# Nanobody substitutions against muconolactone delta-isomerase

The target is muconolactone delta-isomerase from the Terrabacteria group.

Target sequence: MKDFVVTITTTIPDGTDPAEVDRRRAAEHERAKELAASGHLYRIWRPAGEKRSIGIWRGEDERDLRENVLGTLPLWPWMHAEIVELEAHPNDPVLNQW

Starting nanobody, numbered sequentially rather than by an antibody scheme: QVQLQESGGGLVQAGGSLRLSCTASGRTSSVYIMGWFRQAPGKEREFVATVWLTVDLTDYADSVKGRFTISRDNAKNTVYLQMNSLKPEDTAVYYCAAFKGANILSASDVDYWGQGTQVTVSS

In silico complex, binder last:
């Protein structure tokens, strides 16, 4: 699998019942756990003080990541994702055993 | 390829109940959501209900909330639609639907369709 930086902004439609949002967020949490267990979600953060997410995700290519990974998140219909494919950098501490 | 087989349709009196079943077979590992759409004569297929197969999330059309309940039996690759308090307006062909992704409220989002089963509610 290839590595991707994914930035996700979630926009909840106006008028959505708060209880419905909560149910979908709980389901999102459970689906994210499944995707972590399968090796597709590696790490995810929030930029400090912001509501969007930035994470390291894994898939076969960008299309596979959108359709078969991100597209299976309960909140996906409300999400916009920017995806950047990553490659190894020669100064990666892991590759250099620093 | 996923195949969907519906059963349980028929004729029922208004106020009555009916349970539909849909069994999935084939390459089902890519299917995360199953559900039901219906099509009355002269109308487009409309969303009825969906259930996620691995997480606890269901959705219903407003017209069926409180009367219909969708459920699943993952061991049998089967979903059920329990239809209570049926009305003549519920008369339609009911189609099982399967989804590979989370966009699930439009017929154009469906990845696999069943053949349909007729439900007729007499007044």

Every structure and effect on binding described here is a computed prediction, not a measurement.

## p.Tyr32Phe, p.Trp52Arg and p.Thr58Asn

Binder Tyr32, in CDR1, rests against target Arg31 and Thr72. In CDR2, Trp52 covers target Thr72, Leu73 and Pro74, while Thr58 grazes target Arg23. What happens when they become Phe, Arg and Asn?

Prediction: The modelled interface deteriorates sharply, leaving no reliable placement. A charge against the largely nonpolar Leu73–Pro74 loop may be costly, though the substitutions cannot be judged separately.

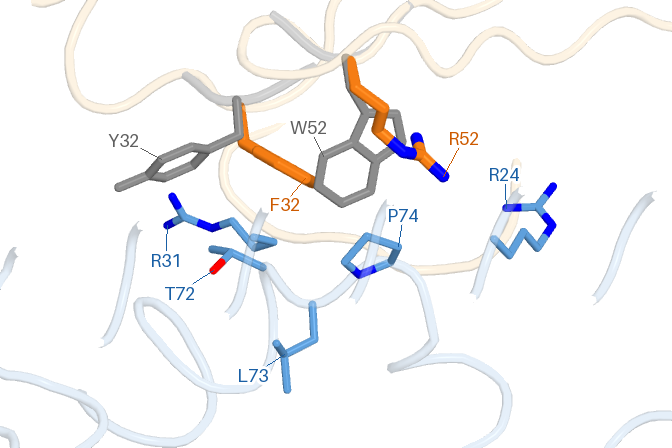
Close-up of p.Trp52Arg and p.Tyr32Phe on the parent's pose, with old side chains gray, new ones orange, and target Arg31, Thr72, Leu73 and Pro74 blue. These views use one predicted model apiece and draw its polar contacts as dashes; the text goes by what most predictions agree on, which may be fewer bonds.

## p.Val55Phe, p.Thr58Ile and p.Asn103Ser

Binder Val55, in CDR2, meets the target helix at Ala27, Glu30 and Arg31. Thr58 skims target Arg23, and CDR3's Asn103 brushes target Trp76 and Pro77. How do Phe, Ile and Ser fare?

Prediction: This candidate ranks far lower, and its position is uncertain. Phenylalanine might crowd the helix where compact valine fits.

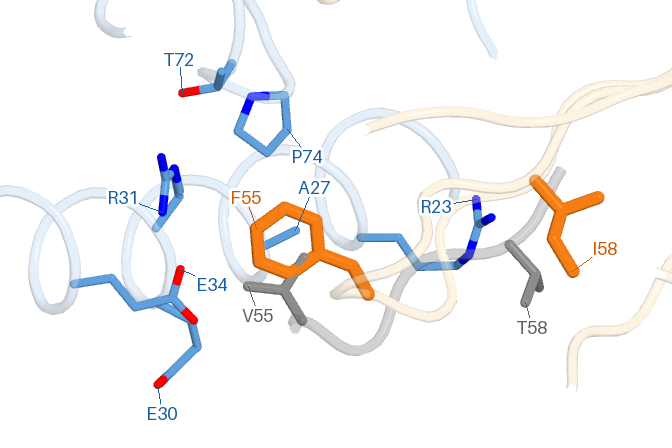
p.Val55Phe and p.Thr58Ile with target Arg23, Ala27, Glu30 and Arg31.

## p.Gly101Met and p.Asn103Ile

In CDR3, binder Gly101 just reaches target Gly71, and Asn103 lies at the edge of target Trp76 and Pro77. What do hydrophobic side chains do here?

Prediction: Predicted affinity falls steeply. With no dependable complex, contacts cannot show which substitution is responsible.

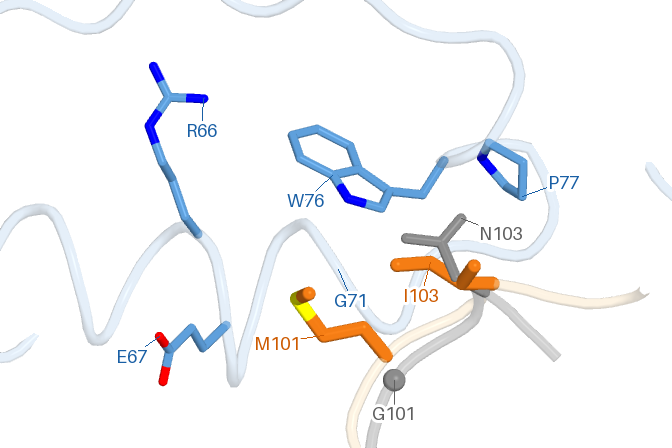
p.Gly101Met and p.Asn103Ile with target Glu67, Gly71, Trp76 and Pro77.

## p.Trp52Leu, p.Leu57Ile and p.Gly101Tyr

Binder Trp52 and Leu57, both in CDR2, share target Pro74, with Leu57 also meeting target Arg24 and Ala27. Gly101 grazes target Gly71. What follows from Leu, Ile and Tyr, respectively?

Prediction: A large predicted loss follows, with the docking unresolved. Leucine offers less surface than tryptophan and isoleucine branches nearer the backbone, so the fit around Pro74 may suffer.

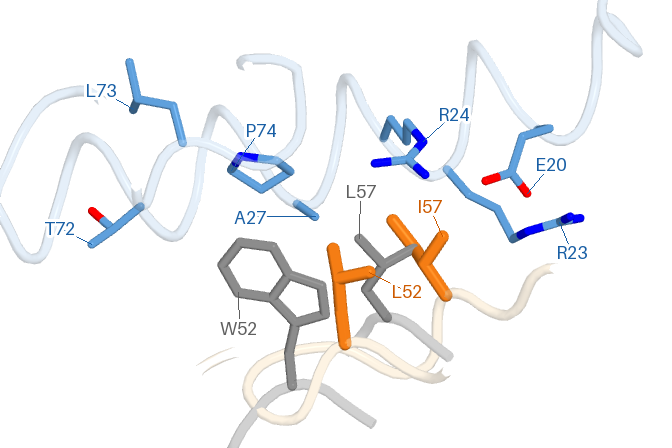
p.Leu57Ile and p.Trp52Leu with target Arg24, Ala27, Thr72 and Pro74.

## p.Tyr32Lys

The ring of binder Tyr32 lies against target Arg31 and Thr72. How does a flexible, positively charged lysine compare?

Prediction: It ranks much lower, without a trustworthy pose. Repulsion from Arg31 is a plausible cause, as is poorer nonpolar contact with Thr72.

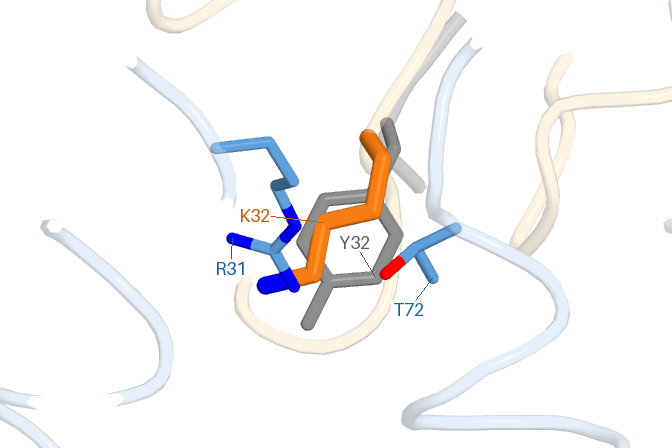
p.Tyr32Lys with target Arg31 and Thr72.

## p.Asp59Ala

Binder Asp59, in CDR2, forms a salt bridge with target Arg24 but also sits near the like-charged target Glu20. What is the net effect of removing its charge?

Prediction: The modelled interface deteriorates severely and loses its defined arrangement. The salt bridge apparently matters more than any repulsion from Glu20.

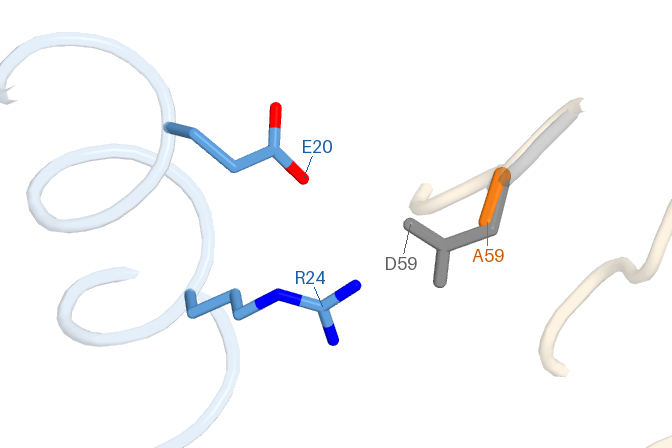
p.Asp59Ala on the parent's pose, with target Glu20 and Arg24.

## p.Thr54Ala, p.Thr58His and p.Asn103Trp

Binder Thr54, in CDR2, hydrogen-bonds to target Glu34. Thr58 lightly contacts target Arg23, as Asn103 does target Trp76 and Pro77. How do Ala, His and Trp perform?

Prediction: The predicted loss is large, and the binding mode is unclear. Alanine has no hydroxyl to offer Glu34, although either new ring could also interfere.

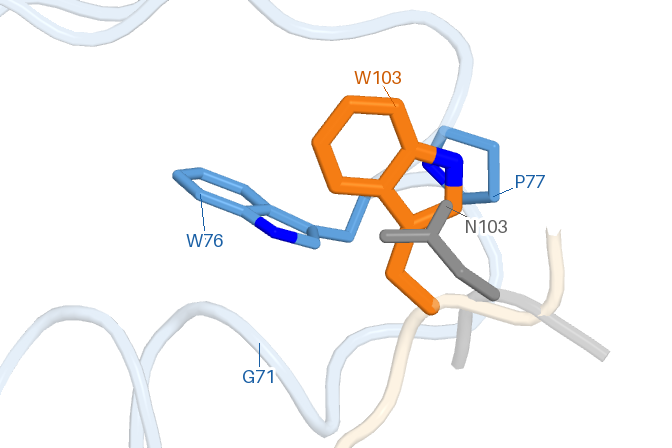
p.Asn103Trp on the parent's pose, with target Gly71, Trp76 and Pro77.

## p.Thr54Gln, p.Lys100Arg and p.Asn103Leu

Binder Thr54 bonds to target Glu34. In CDR3, Lys100 skims target Glu67 and Thr72, and Asn103 skims target Trp76 and Pro77. What if they become Gln, Arg and Leu?

Prediction: Predicted affinity drops markedly, and no convincing complex emerges. Glutamine can donate a hydrogen bond but may be too long for this spacing; its effect is not isolated.

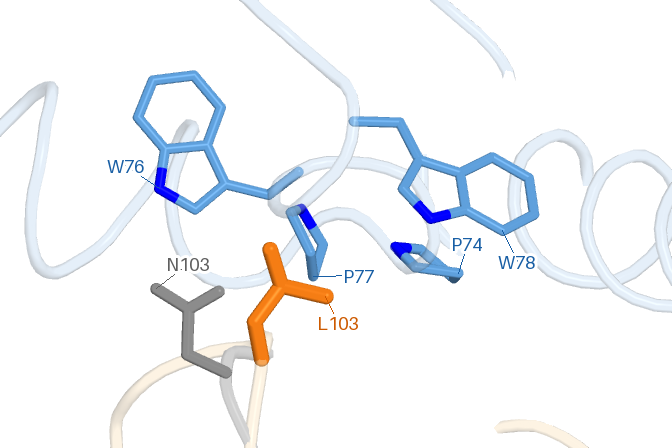
p.Asn103Leu on the parent's pose, with target Pro74, Trp76, Pro77 and Trp78.

## p.Tyr32Lys and p.Asn103Ile

Binder Tyr32 contacts target Arg31 and Thr72, while Asn103 borders target Trp76 and Pro77. What results from pairing lysine at the first site with isoleucine at the second?

Prediction: The pair ranks far below the parent sequence, with no settled orientation. Lysine alone gives a similar outcome, so isoleucine evidently does not compensate.

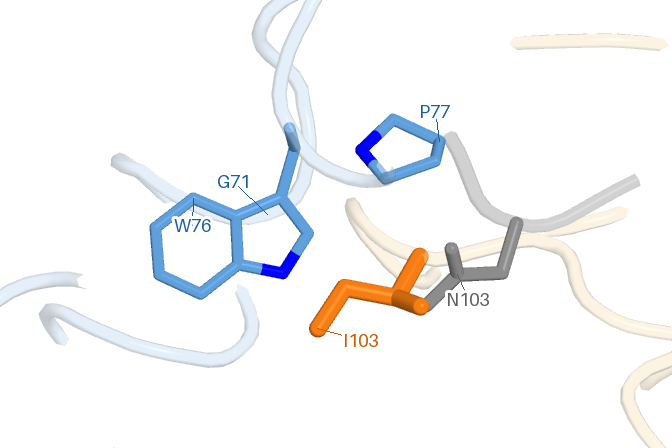
p.Asn103Ile on the parent's pose, with target Gly71, Trp76 and Pro77.

## p.Tyr32Leu

Binder Tyr32 spans target Arg31 and Thr72. What does a smaller, uncharged leucine do in its place?

Prediction: The modelled interface improves, and this candidate becomes the parent sequence. Leu32 keeps the Thr72 contact but gives up Arg31, and binder Ala102 stops nestling against target Pro77. These lost contacts do not explain the gain; a compact nonpolar group may simply fit better beside Thr72.

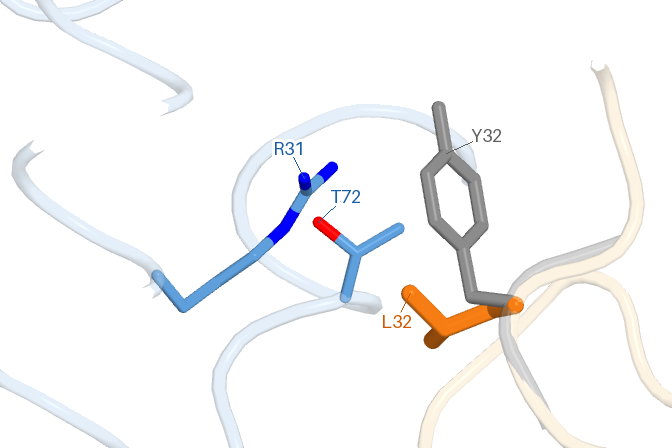
p.Tyr32Leu with target Arg31 and Thr72.

## p.Leu32Pro and p.Asn103Asp

Binder Leu32 now leans on target Thr72, and Asn103 still grazes target Trp76 and Pro77. How do proline and aspartate compare?

Prediction: They bring a heavy predicted loss and an indeterminate pose. Proline may distort CDR1, or aspartate's charge may be unwelcome beside nonpolar rings.

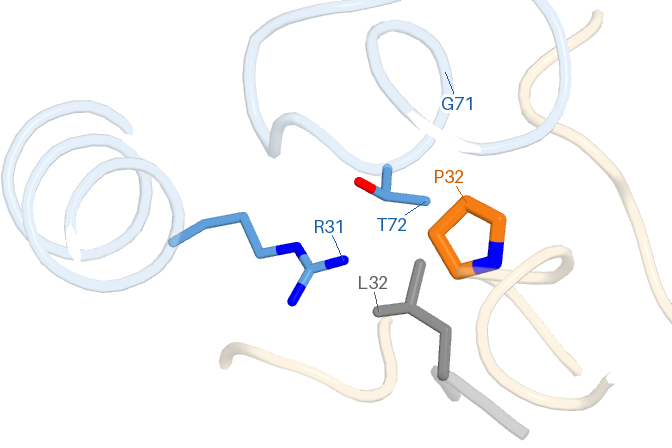
p.Leu32Pro with target Arg31, Gly71 and Thr72.

## p.Thr54Ser, p.Asp56Tyr and p.Gly101Met

Binder Thr54 hydrogen-bonds to target Glu34, CDR2's Asp56 brushes target Ala27, and Gly101 brushes target Gly71. What do Ser, Tyr and Met bring together?

Prediction: Predicted affinity rises, and all three substitutions enter the parent sequence. Ser54 preserves the hydrogen bond, Tyr56 remains peripheral, and Met101 lies along target Glu67 and Gly71. Binder Ala102 regains target Pro77, which binder Ile104 now also meets.

Methionine plausibly fills space beside the target's glycine, but it cannot take sole credit. Its earlier loss alongside p.Asn103Ile suggests that context matters.

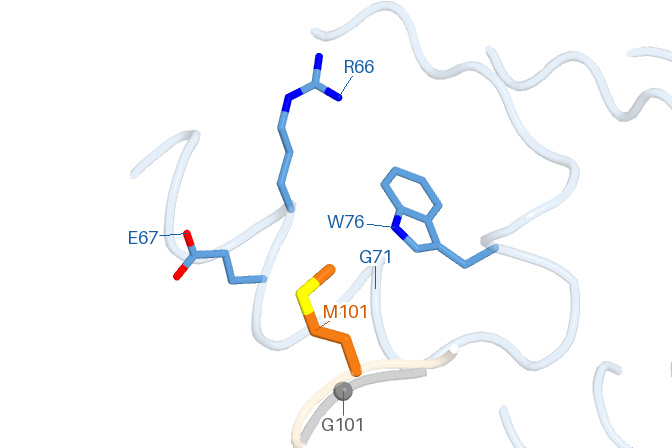
p.Gly101Met with target Arg66, Glu67, Gly71 and Trp76.

## p.Met101Tyr

Binder Met101 stretches over target Glu67 and Gly71. What changes with an aromatic side chain?

Prediction: The candidate ranks much lower and cannot be placed with confidence. A rigid ring probably cannot follow the helix surface as flexible methionine does.

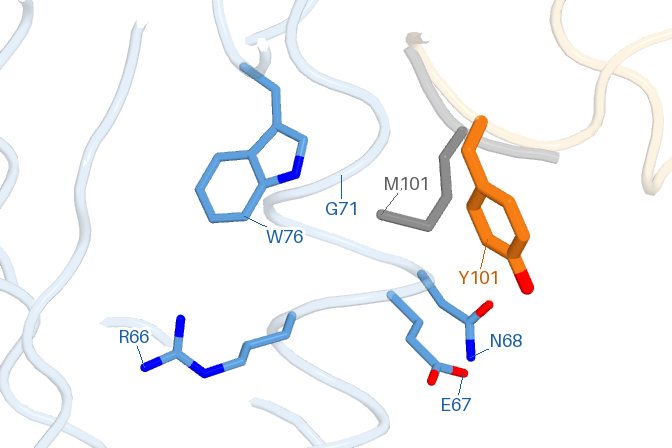
p.Met101Tyr with target Arg66, Glu67, Gly71 and Trp76.

## p.Asp59Glu and p.Ala102Ile

Binder Asp59 now forms salt bridges with target Arg23 and Arg24, still near Glu20. In CDR3, Ala102 makes a backbone-to-backbone hydrogen bond with target Gly71 and abuts Pro77. What happens when both side chains grow?

Prediction: The modelled interface deteriorates greatly, and its geometry becomes uncertain. Glutamate may misplace the charge, or isoleucine may push the backbones apart.

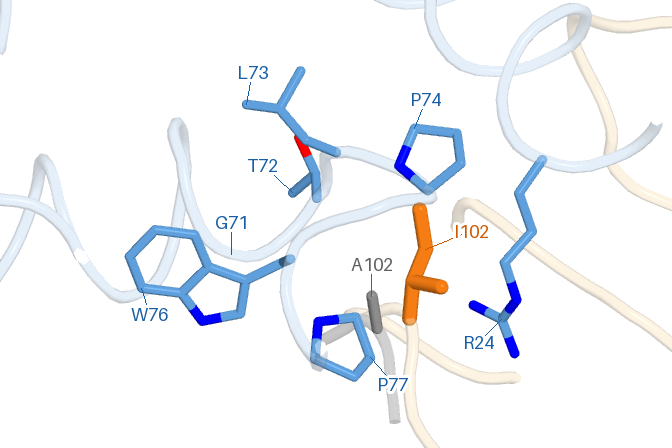
p.Ala102Ile with target Gly71, Pro74, Trp76 and Pro77.

## p.Leu105Lys and p.Asp109Lys

Neither Leu105 nor Asp109, both in the binder's CDR3, keeps a steady contact with the target. What is the effect of making both lysine?

Prediction: There is a predicted gain, and both lysines are carried forward. Lys109 stays out of steady contact, while Lys105 sits near the like-charged target Arg24, which does not explain an improvement. Binder Ile104, however, adds contacts with target Arg24 and Trp78, suggesting an indirect benefit through the loop's position.

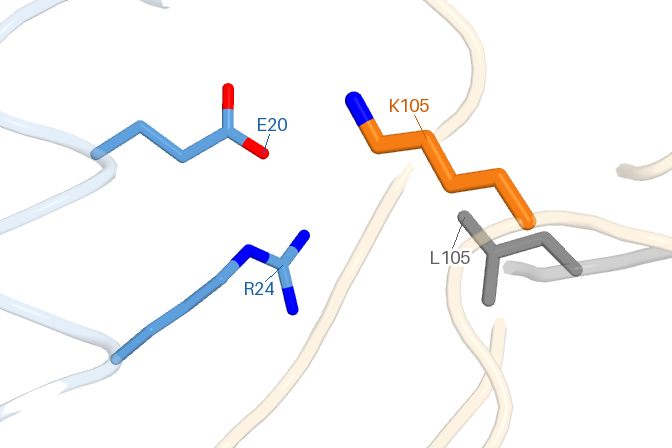
p.Leu105Lys with target Glu20 and Arg24.

## p.Tyr56Asn

Binder Tyr56 makes only glancing contact with target Ala27. How does a small polar asparagine compare?

Prediction: Predicted affinity is essentially unchanged, and the parent sequence keeps tyrosine. Asn56 is just as marginal to Ala27, so the ring probably contributes little.

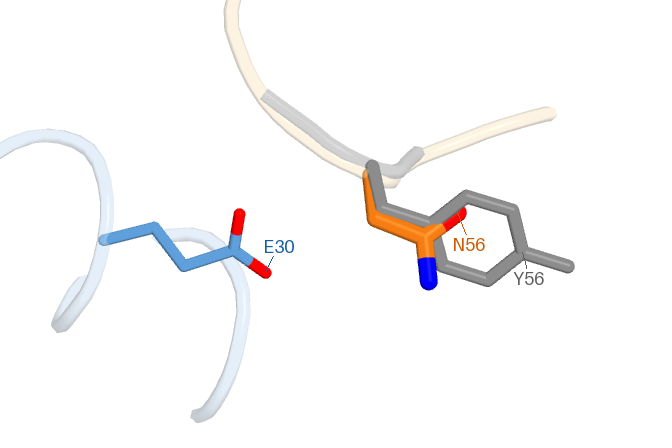
p.Tyr56Asn with target Glu30.

## p.Trp52Met and p.Met101Pro

Binder Trp52 lies across target Thr72 and Pro74, and Met101 across target Glu67 and Gly71. What follows from methionine at 52 and proline at 101?

Prediction: A steep predicted loss leaves the complex poorly defined. Methionine lacks tryptophan's broad face, and proline could bend CDR3 next to its backbone hydrogen bond; either might be responsible.

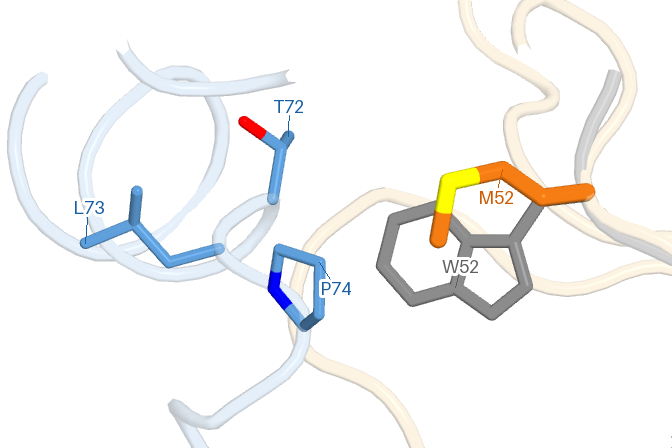
p.Trp52Met on the parent's pose, with target Thr72, Leu73 and Pro74.

## p.Lys100His and p.Ala102Met

Binder Lys100 grazes target Glu67 and Thr72, while Ala102 bonds to the backbone of target Gly71 beside Pro77. How do histidine and methionine fare?

Prediction: This candidate ranks far lower, with no credible docking, so the parent sequence stands. Methionine may be too bulky where the backbones meet, though histidine could contribute.

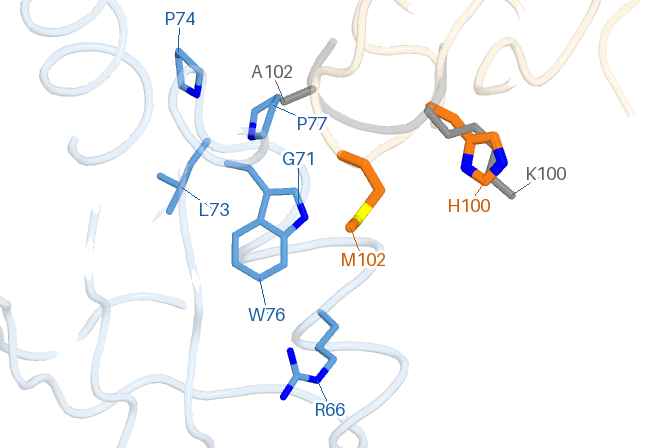
p.Ala102Met and p.Lys100His on the parent's pose, with target Gly71, Pro74, Trp76 and Pro77.

## The resulting design and what the target wants

The best design carries p.Tyr32Leu, p.Thr54Ser, p.Asp56Tyr, p.Gly101Met, p.Leu105Lys and p.Asp109Lys. It shows a large predicted gain over the start, with a confidently modelled interface.

Final sequence: QVQLQESGGGLVQAGGSLRLSCTASGRTSSVLIMGWFRQAPGKEREFVATVWLSVYLTDYADSVKGRFTISRDNAKNTVYLQMNSLKPEDTAVYYCAAFKMANIKSASKVDYWGQGTQVTVSS

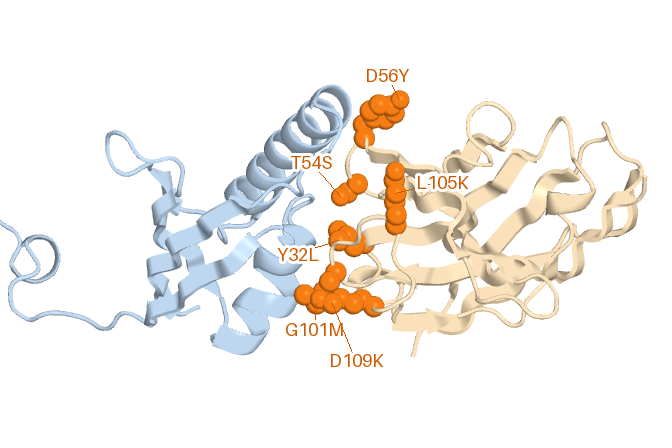
The whole final complex, with the target pale blue, the binder pale orange, and side chains that differ from the start as orange spheres.

The predictions favor nonpolar cover for target Thr72 and Pro74, supplied by the binder's compact Leu32, broad Trp52 and Leu57. Leu57 also meets target Arg23 and Ala27, and a small Val55 fits against target Glu30 and Arg31. Polar anchors flank this patch: a short hydroxyl side chain at binder 54 for target Glu34, the backbone of binder Thr58 for target Arg23, and aspartate at binder 59 for target Arg23 and Arg24.

In CDR3, they favor flexible Met101 along target Glu67 and Gly71, small Ala102 where the backbones hydrogen-bond, and hydrophobic Ile104 against target Arg24, Pro77 and Trp78. The lysines at binder 105 and 109 are supported only as a pair, and position 56 accepts tyrosine or asparagine.

The clearest things to avoid in the binder, each a large predicted loss on its own, are lysine at 32, alanine at 59 and tyrosine at 101. Replacing Trp52, enlarging Ala102, changing Asn103 and introducing proline also call for caution, although those losses all come from candidates with several substitutions.